# Minibinder interface review: a Streptomyces ANTAR domain-containing protein

The target is an ANTAR domain-containing protein from Streptomyces.

Target sequence: MTAPDGAGGVPWSRSVRAQADNLREQAGRLRASADAVTLLGEEGTVLRQRILTHADRAETAARSLERAAESLLGHEAVLAALARKRRESGGAPRIG

Starting binder: KKKKKKLKKKRKKLKKLKKELKKLLKELKKALKILESMPDEHPDVIKALEKIISDIEELIDEIDNIDDGIIDTLTQSTNTPMNATSAIQAAMQ

Predicted complex (target, then binder):
Amino acid sequence: MTAPDGAGGVPWSRSVRAQADNLREQAGRLRASADAVTLLGEEGTVLRQRILTHADRAETAARSLERAAESLLGHEAVLAALARKRRESGGAPRIG
Amino acid sequence: KKKKKKLKKKRKKLKKLKKELKKLLKELKKALKILESMPDEHPDVIKALEKIISDIEELIDEIDNIDDGIIDTLTQSTNTPMNATSAIQAAMQ
């Protein structure tokens, strides 16, 4: 069991964190764009609030992804340490 | 005439906003795919992402409905109902 192999050889924790960063970036872009709908008057005001709500929810999801990445990082470190210890022990002759 | 230009500008801005929503939707779907591939299970995060994705898809539909209303308004001043009014307006211009 090799913990560090995530998508494309990148650890899972890094892939998850990168995706969390992407979500936060895109949520920010969405927030910056939300004022565009104010040109619609009353309908735009309601729509703007819904857009901001979804940006908030995306940011909350990004936070959850970051916590998952942190948990994965700890798990990966433990597995890497165990694999190193087994290699140190099992790197001796396997003949007997 | 001036009103039509304002409505077309509104449509353009809605299109831009819809594009940003679709980009966020793409990133949410990528996040979901990563979580589903991971050896660790994060069912609460997966559920949250699925709900956000569904709600954003619904929001995009609502934006499309707003845009359809703008199209109807533009068509009424140009071509609807049944082209009689719009043809008269176009001839007057």
């Amino acid at each position: 069991m090799t913990a560090p192999d995530g998508a494309g050889g990148v650890p899972w924790s890094r892939s998850v964190r990168a995706q969390a960063d992407n979500l936060r970036e895109q949520a920010g872009r969405l927030r910056a764009s939300a004022d565009a709908v104010t040109l619609l008057g009353e309908e735009g005001t309601v729509l703007r609030q819904r857009i901001l709500t979804h940006a908030d929810r995306a940011e909350t999801a990004a936070r959850s992804l970051e916590r998952a990445a942190e948990s994965l990082l700890g798990h990966e470190a433990v597995l890497a340490a165990l694999a190193r210890k087994r290699r140190e022990s099992g790197g001796a002759p396997r003949i007997g | 005439k001036k009103k039509k230009k304002k409505l077309k500008k509104k449509r353009k801005k809605l299109k831009k906003l819809k594009k940003e929503l679709k980009k966020l939707l793409k990133e949410l779907k990528k996040a979901l795919k990563i979580l589903e591939s991971m050896p660790d299970e994060h069912p609460d995060v997966i559920k949250a992402l699925e709900k956000i994705i569904s709600d954003i898809e619904e929001l995009i539909d609502e934006i499309d409905n707003i845009d359809d209303g703008i199209i109807d308004t533009l068509t009424q001043s140009t071509n609807t109902p049944m082209n009689a009014t719009s043809a008269i307006q176009a001839a007057m211009q």

All structures and effects on binding described here are computed predictions, not measurements.

## Helix 2 facing the target's Ser64 and Leu47

Step 1. With A48Q in place, the binder is predicted to bind the target better. Ala48, in the binder's helix 2, has no consistent contact with the target. Glutamine reaches across to lie against the target's Ala61 and hydrogen bond with Ser64. The gain plausibly comes from a side chain long enough to span the gap and polar enough to partner a hydroxyl. Elsewhere, binder Ile34 picks up target Ser15, while binder Lys13 leaves Ala36. The edited design becomes the template, the best so far, on which the next edit is made.

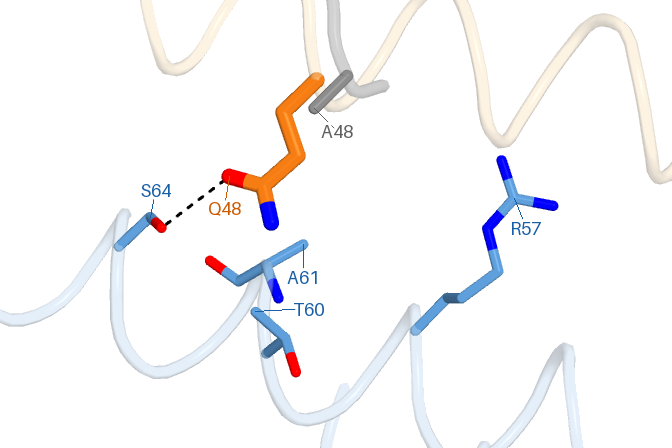
A48Q with target Arg57, Thr60, Ala61 and Ser64, showing the old side chain in gray, the new one in orange and target residues in blue. Each close-up shows one of several predicted models, with close polar atoms joined by dashes; only those that persist from model to model count as bonds in the text.

Step 2. Bearing the I66M substitution, the binder is expected to bind more strongly. Ile66, farther along helix 2, only grazes the target's Leu47. Methionine settles against both Leu47 and Glu43, and the binder's Ile63 also comes into contact with Leu47. A longer, unbranched side chain seems better able to cover this exposed leucine. Met66 joins Gln48 in the template.

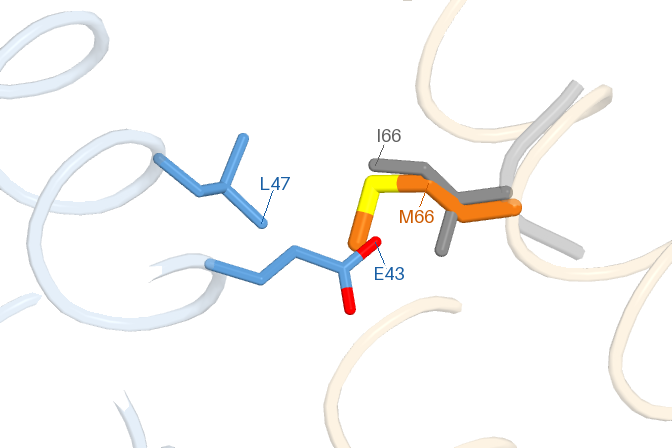
I66M with target Glu43 and Leu47.

## Helix 1 beside the Val37–Leu40 loop, and helix 3

Step 3. For K13Y, the prediction is a setback. Lys13, in the binder's helix 1, runs along the target's loop residues Val37, Thr38 and Leu39 and hydrogen bonds to the Thr38 backbone. Tyrosine touches Ala36 and Leu40 instead and makes no such bond. The salt bridge from binder Lys10 to target Glu43 also disappears, as do the hydrogen bonds from binder Glu27 to target Gln19. A rigid ring appears to be a poor replacement for a flexible chain whose amine can reach the loop backbone. Lys13 stays.

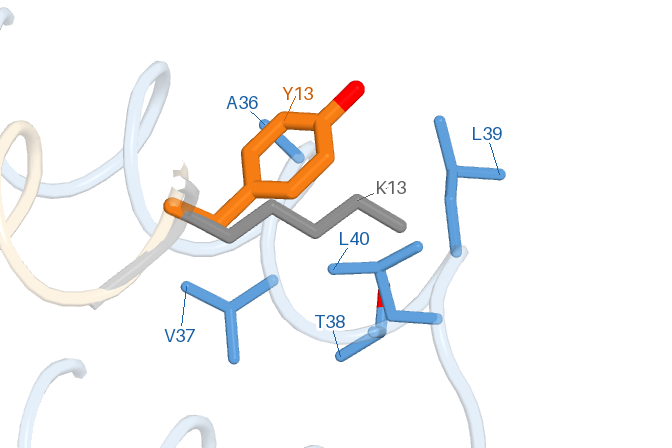
K13Y with the target stretch from Ala36 to Leu40.

Step 4. L17M is predicted to be detrimental to binding relative to the template. Leu17, a turn farther along helix 1, sits against the target's Ser33, Val37 and Ile51, and methionine keeps the same partners. Binder Lys10 loses its salt bridge to target Glu43, but the contacts at position 17 do not explain the result. Leucine's compact, branched shape may simply suit this mostly nonpolar patch better. The edit is dropped.

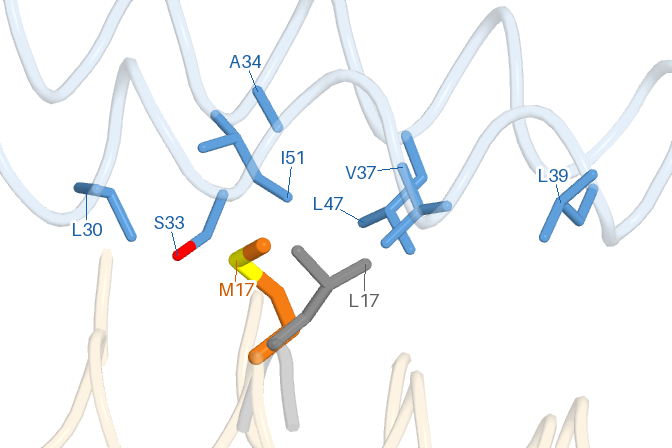
L17M with nearby target residues, including Ser33, Val37 and Ile51.

Step 5. Within the binder, the N83G edit leaves the predicted affinity about the same. Position 83 lies in helix 3, and neither asparagine nor glycine holds a contact with the target there. Glycine usually costs a helix some stability, but any such cost is not apparent in this outcome. The template keeps Asn83.

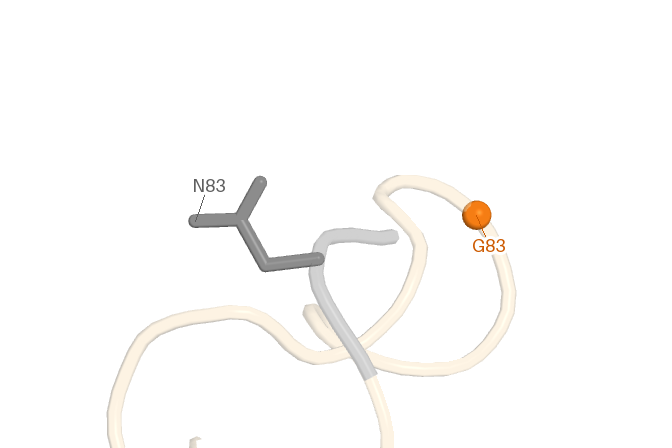
N83G, with the old binder laid onto the new pose and no target residue close enough to be drawn.

## Polar side chains of helices 1 and 2

Step 6. With D55E in place, the modelled binding is worse. Asp55, in the binder's helix 2, rests against the target's Arg57 and forms a salt bridge with it. Glutamate keeps the bridge but leans against His54 instead. Since the charge pairing survives, the loss may reflect geometry: aspartate already reaches the arginine, and an extra methylene adds flexibility that has to be restrained on binding. Asp55 is retained.

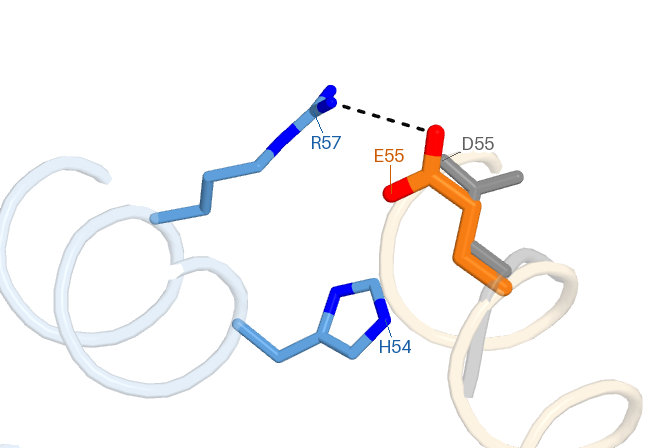
D55E with target His54 and Arg57.

Step 7. Carrying Q48L, the binder is predicted to bind far less strongly. Leucine keeps the contact that binder Gln48 makes with the target's Ala61 and adds Thr60, but it cannot hydrogen bond to Ser64. Alanine and leucine both lack that bond and both fare worse than glutamine, which suggests that the amide matters more here than bulk. Gln48 remains in the template.

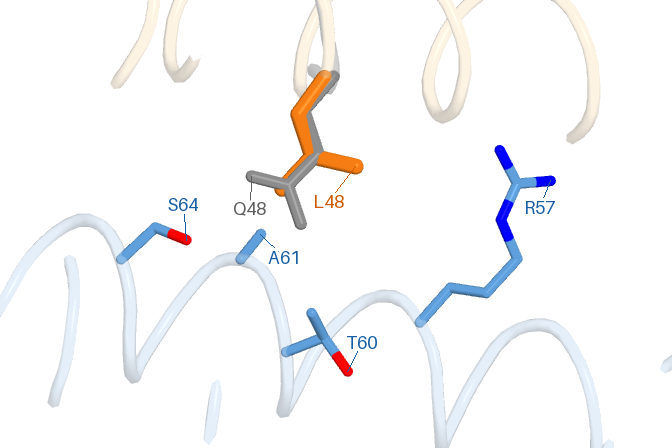
Q48L with target Arg57, Thr60, Ala61 and Ser64.

Step 8. The computed verdict on K6L is a setback. Position 6 is near the start of the binder's helix 1, and neither lysine nor leucine engages the target consistently. The edit trades a charge for a hydrophobic group that finds no partner, but the contacts offer no explanation for the decline. The template is unchanged.

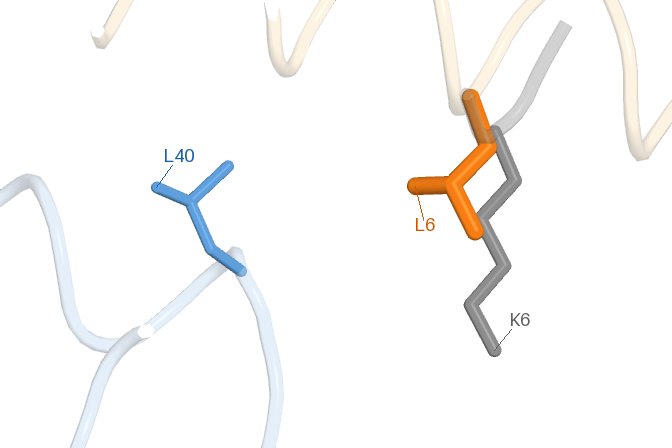
K6L with target Leu40.

Step 9. K13L is likely, by the prediction, to harm binding relative to the template. Leucine touches only the target's Leu40, giving up the lysine's contacts with Val37, Thr38 and Leu39 and its hydrogen bond to the Thr38 backbone. Binder Lys30 also loses touch with target Gln19. Aromatic and aliphatic replacements have now shed the same loop contacts, so lysine's reach and its hydrogen-bonding tip are probably what this position needs. Lys13 is kept.

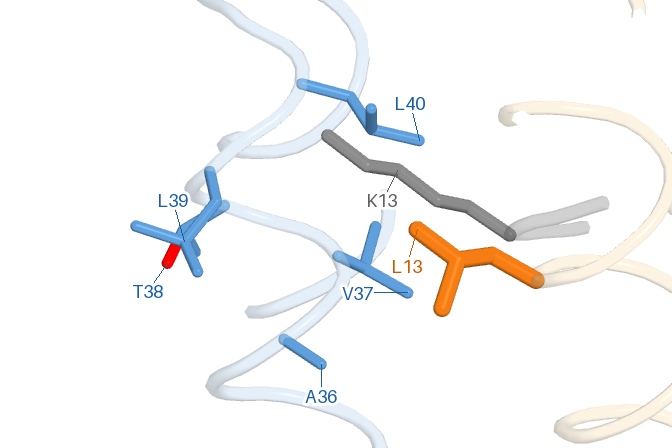
K13L with target Ala36, Val37, Thr38, Leu39 and Leu40.

## Helix 2 along the target's His54–Leu65 surface

Step 10. The I52L edit lowers the binder's predicted affinity. Binder Ile52 lies against the target's Arg57, whereas leucine spreads over His54, Arg57 and Ala58. At the same time, binder Glu27 in helix 1 loses its side-chain and backbone hydrogen bonds to target Gln19. Moving the branch point outward may alter how the helices sit on the target, so that wider local contact comes at a cost elsewhere. Ile52 stays.

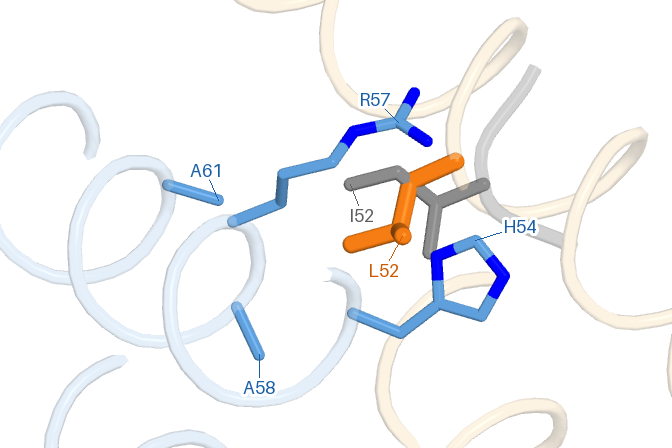
I52L with target His54, Arg57, Ala58 and Ala61.

Step 11. With V45I in place, the binder is expected to bind the target better. Val45, early in the binder's helix 2, contacts the target's Ser64 and Leu65, and isoleucine has the same partners, so no new contact accounts for the gain. Isoleucine keeps valine's beta branch while adding a carbon, which may fill the space beside Leu65 more snugly. The template now carries Ile45, Gln48 and Met66.

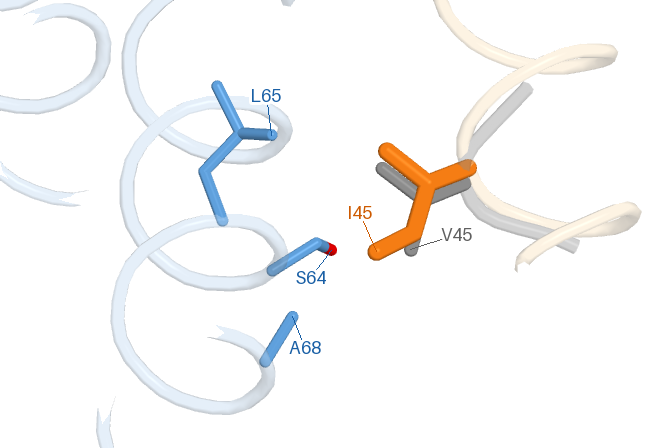
V45I with target Ser64, Leu65 and Ala68.

Step 12. Bearing I52L on this updated template, the binder is predicted to bind less strongly. Leucine again adds the target's His54 and Ala58 to the Arg57 contact that isoleucine makes. This time Glu27 does not lose its bonds, but binder Lys30 parts from target Gln19. The Glu27 bonds therefore cannot be the whole explanation for step 10. Both attempts disturb something at Gln19, which is consistent with a small shift in how the binder sits. The edit is set aside.

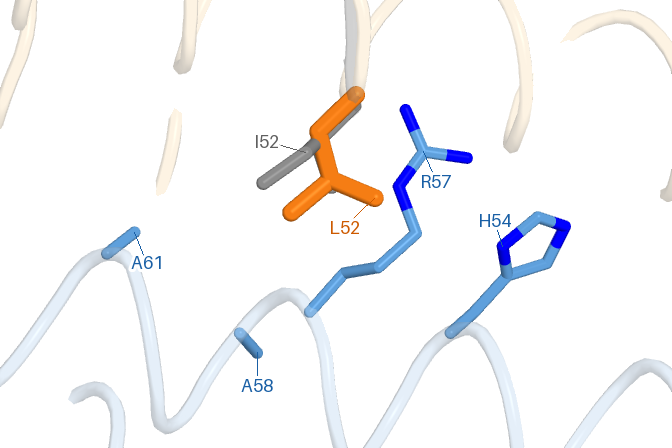
I52L in the Ile45 template, with target His54, Arg57, Ala58 and Ala61.

## Around the target's Leu30, Arg50, Arg57 and loop

Step 13. E20L comes out of the prediction as a setback. Glu20, in the binder's helix 1, lies against the target's Leu30, and leucine does the same without finding another partner. Glutamate's methylenes evidently provide that contact already. Its charge may also help near the target's Arg29 or within the lysine-rich helix 1, although no salt bridge to the target is seen. Glu20 is retained.

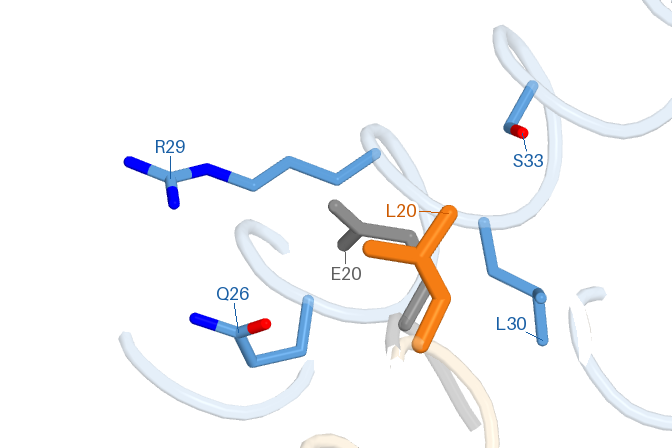
E20L with target Gln26, Arg29, Leu30 and Ser33.

Step 14. Relative to the template, E62T is expected to be strongly detrimental to binding. Glu62, in the binder's helix 2, forms a salt bridge with the target's Arg50. Threonine is short and neutral, and only brushes the arginine. Losing the bridge is the most direct reading of so large a drop, though threonine's weaker preference for helices could contribute. Glu62 stays.

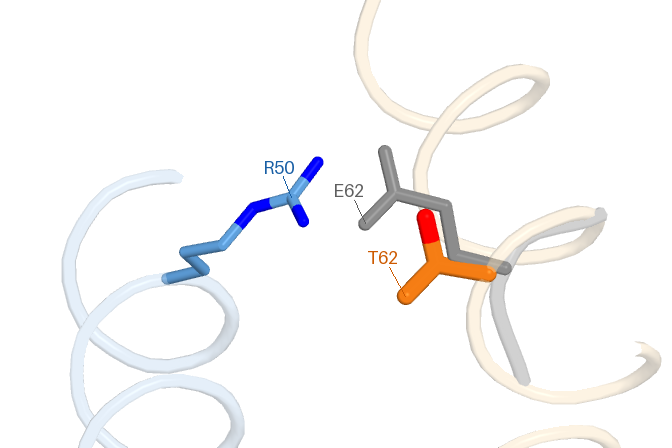
E62T with target Arg50.

Step 15. Within the current template, the L17M edit decreases the computed affinity. Methionine once more matches leucine's contacts with the target's Ser33, Val37 and Ile51. The accompanying loss is now between binder Ile34 and target Ser15, far from the edit. Because that distant change differs from the one in step 4, a subtle local preference for leucine's shape is the simpler inference. Leu17 is kept.

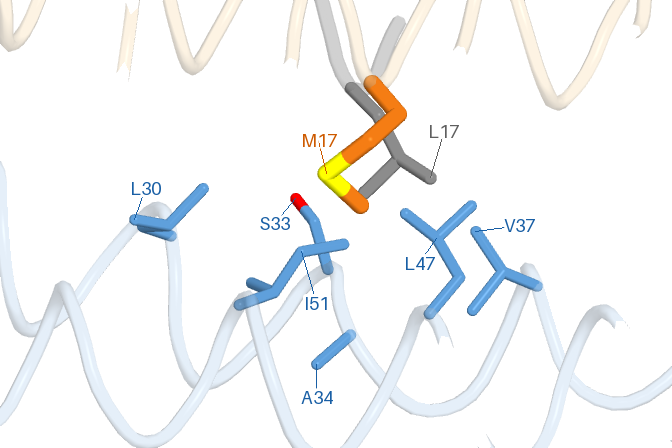
L17M in the Ile45 template, with target residues including Ser33, Val37 and Ile51.

Step 16. With D55E in place on the current template, the binder is predicted to bind worse. As in step 6, glutamate preserves the salt bridge to the target's Arg57 and adds contact with His54. Binder Ile34 also comes away from target Trp12. The same result on both templates suggests that side-chain length matters here even when the charge is conserved. Asp55 remains.

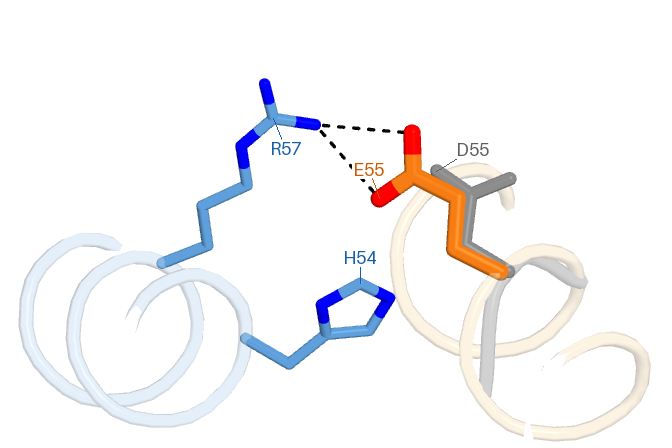
D55E in the Ile45 template, with target His54 and Arg57.

Step 17. Bearing the K10E substitution, the binder is modelled as binding less strongly. Lys10, in the binder's helix 1, rests against the target's Leu40. Glutamate keeps that contact, adds Leu39 and hydrogen bonds to the Leu40 backbone, so the contacts alone do not account for the decline. Charge may: Lys10 pairs with the target's Glu43 in an earlier template, and an acid in that neighborhood could be repelled. Lys10 is retained.

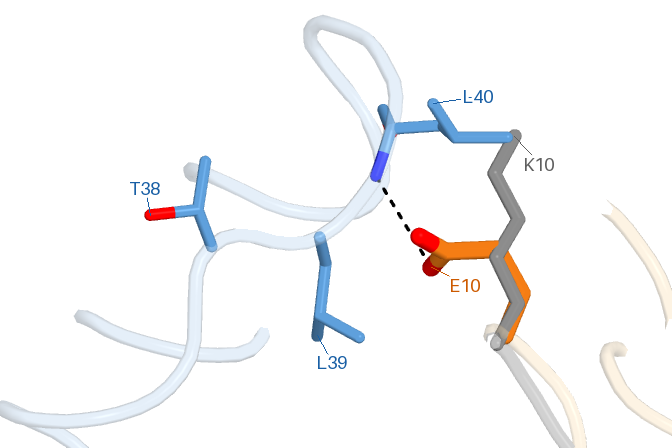
K10E with target Thr38, Leu39 and Leu40.

## The interface as a whole

The best design overall is the template from step 11, carrying V45I, A48Q and I66M, all in helix 2. It is predicted to bind far better than the starting binder, and its interface is modelled with confidence.

Final binder: KKKKKKLKKKRKKLKKLKKELKKLLKELKKALKILESMPDEHPDIIKQLEKIISDIEELIDEIDNMDDGIIDTLTQSTNTPMNATSAIQAAMQ

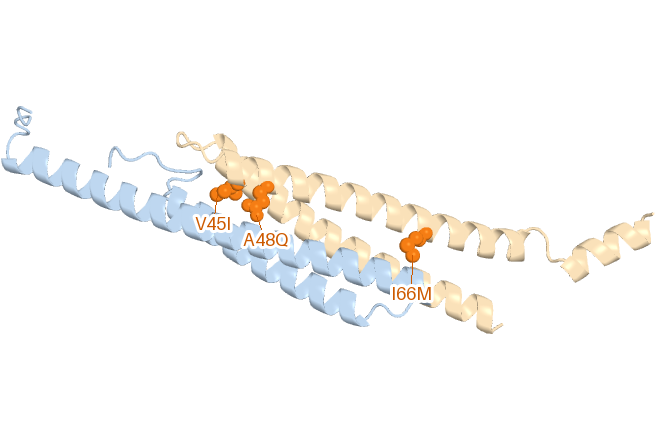
The whole final complex, with the target in pale blue, the binder in pale orange and the side chains that differ from the start as orange spheres.

## What the predictions favor for this target

On binder helix 2, the predictions favor polar partners of matching length: glutamine at 48 for the target's Ser64, aspartate at 55 for Arg57 and glutamate at 62 for Arg50. Removing the polar interaction at 48 or 62 accompanies the largest predicted losses. Among these sit nonpolar residues whose shape appears to matter: isoleucine at 45 against the target's Leu65, isoleucine at 52 against Arg57 and methionine at 66 over Leu47.

On binder helix 1, they favor lysines at 10 and 13 along the target's loop, leucine at 17 against Val37 and Ile51, and glutamate at 20 beside Leu30. Binder Glu27 bonds to target Gln19, and binder Ile34, Ser37, Met38 and Pro39 gather around target Trp12, but these positions are untested. Helix 3 makes no steady contact in the final model.

The predictions argue against hydrophobic replacements at binder positions 6, 13, 20 and 48, against reversing the charge at 10, and against removing it at 62. They also disfavor the seemingly conservative L17M, I52L and D55E. Touching more target residues is not enough by itself: the favored edits lengthen a side chain modestly where there seems to be room, with chemistry that suits the surface opposite.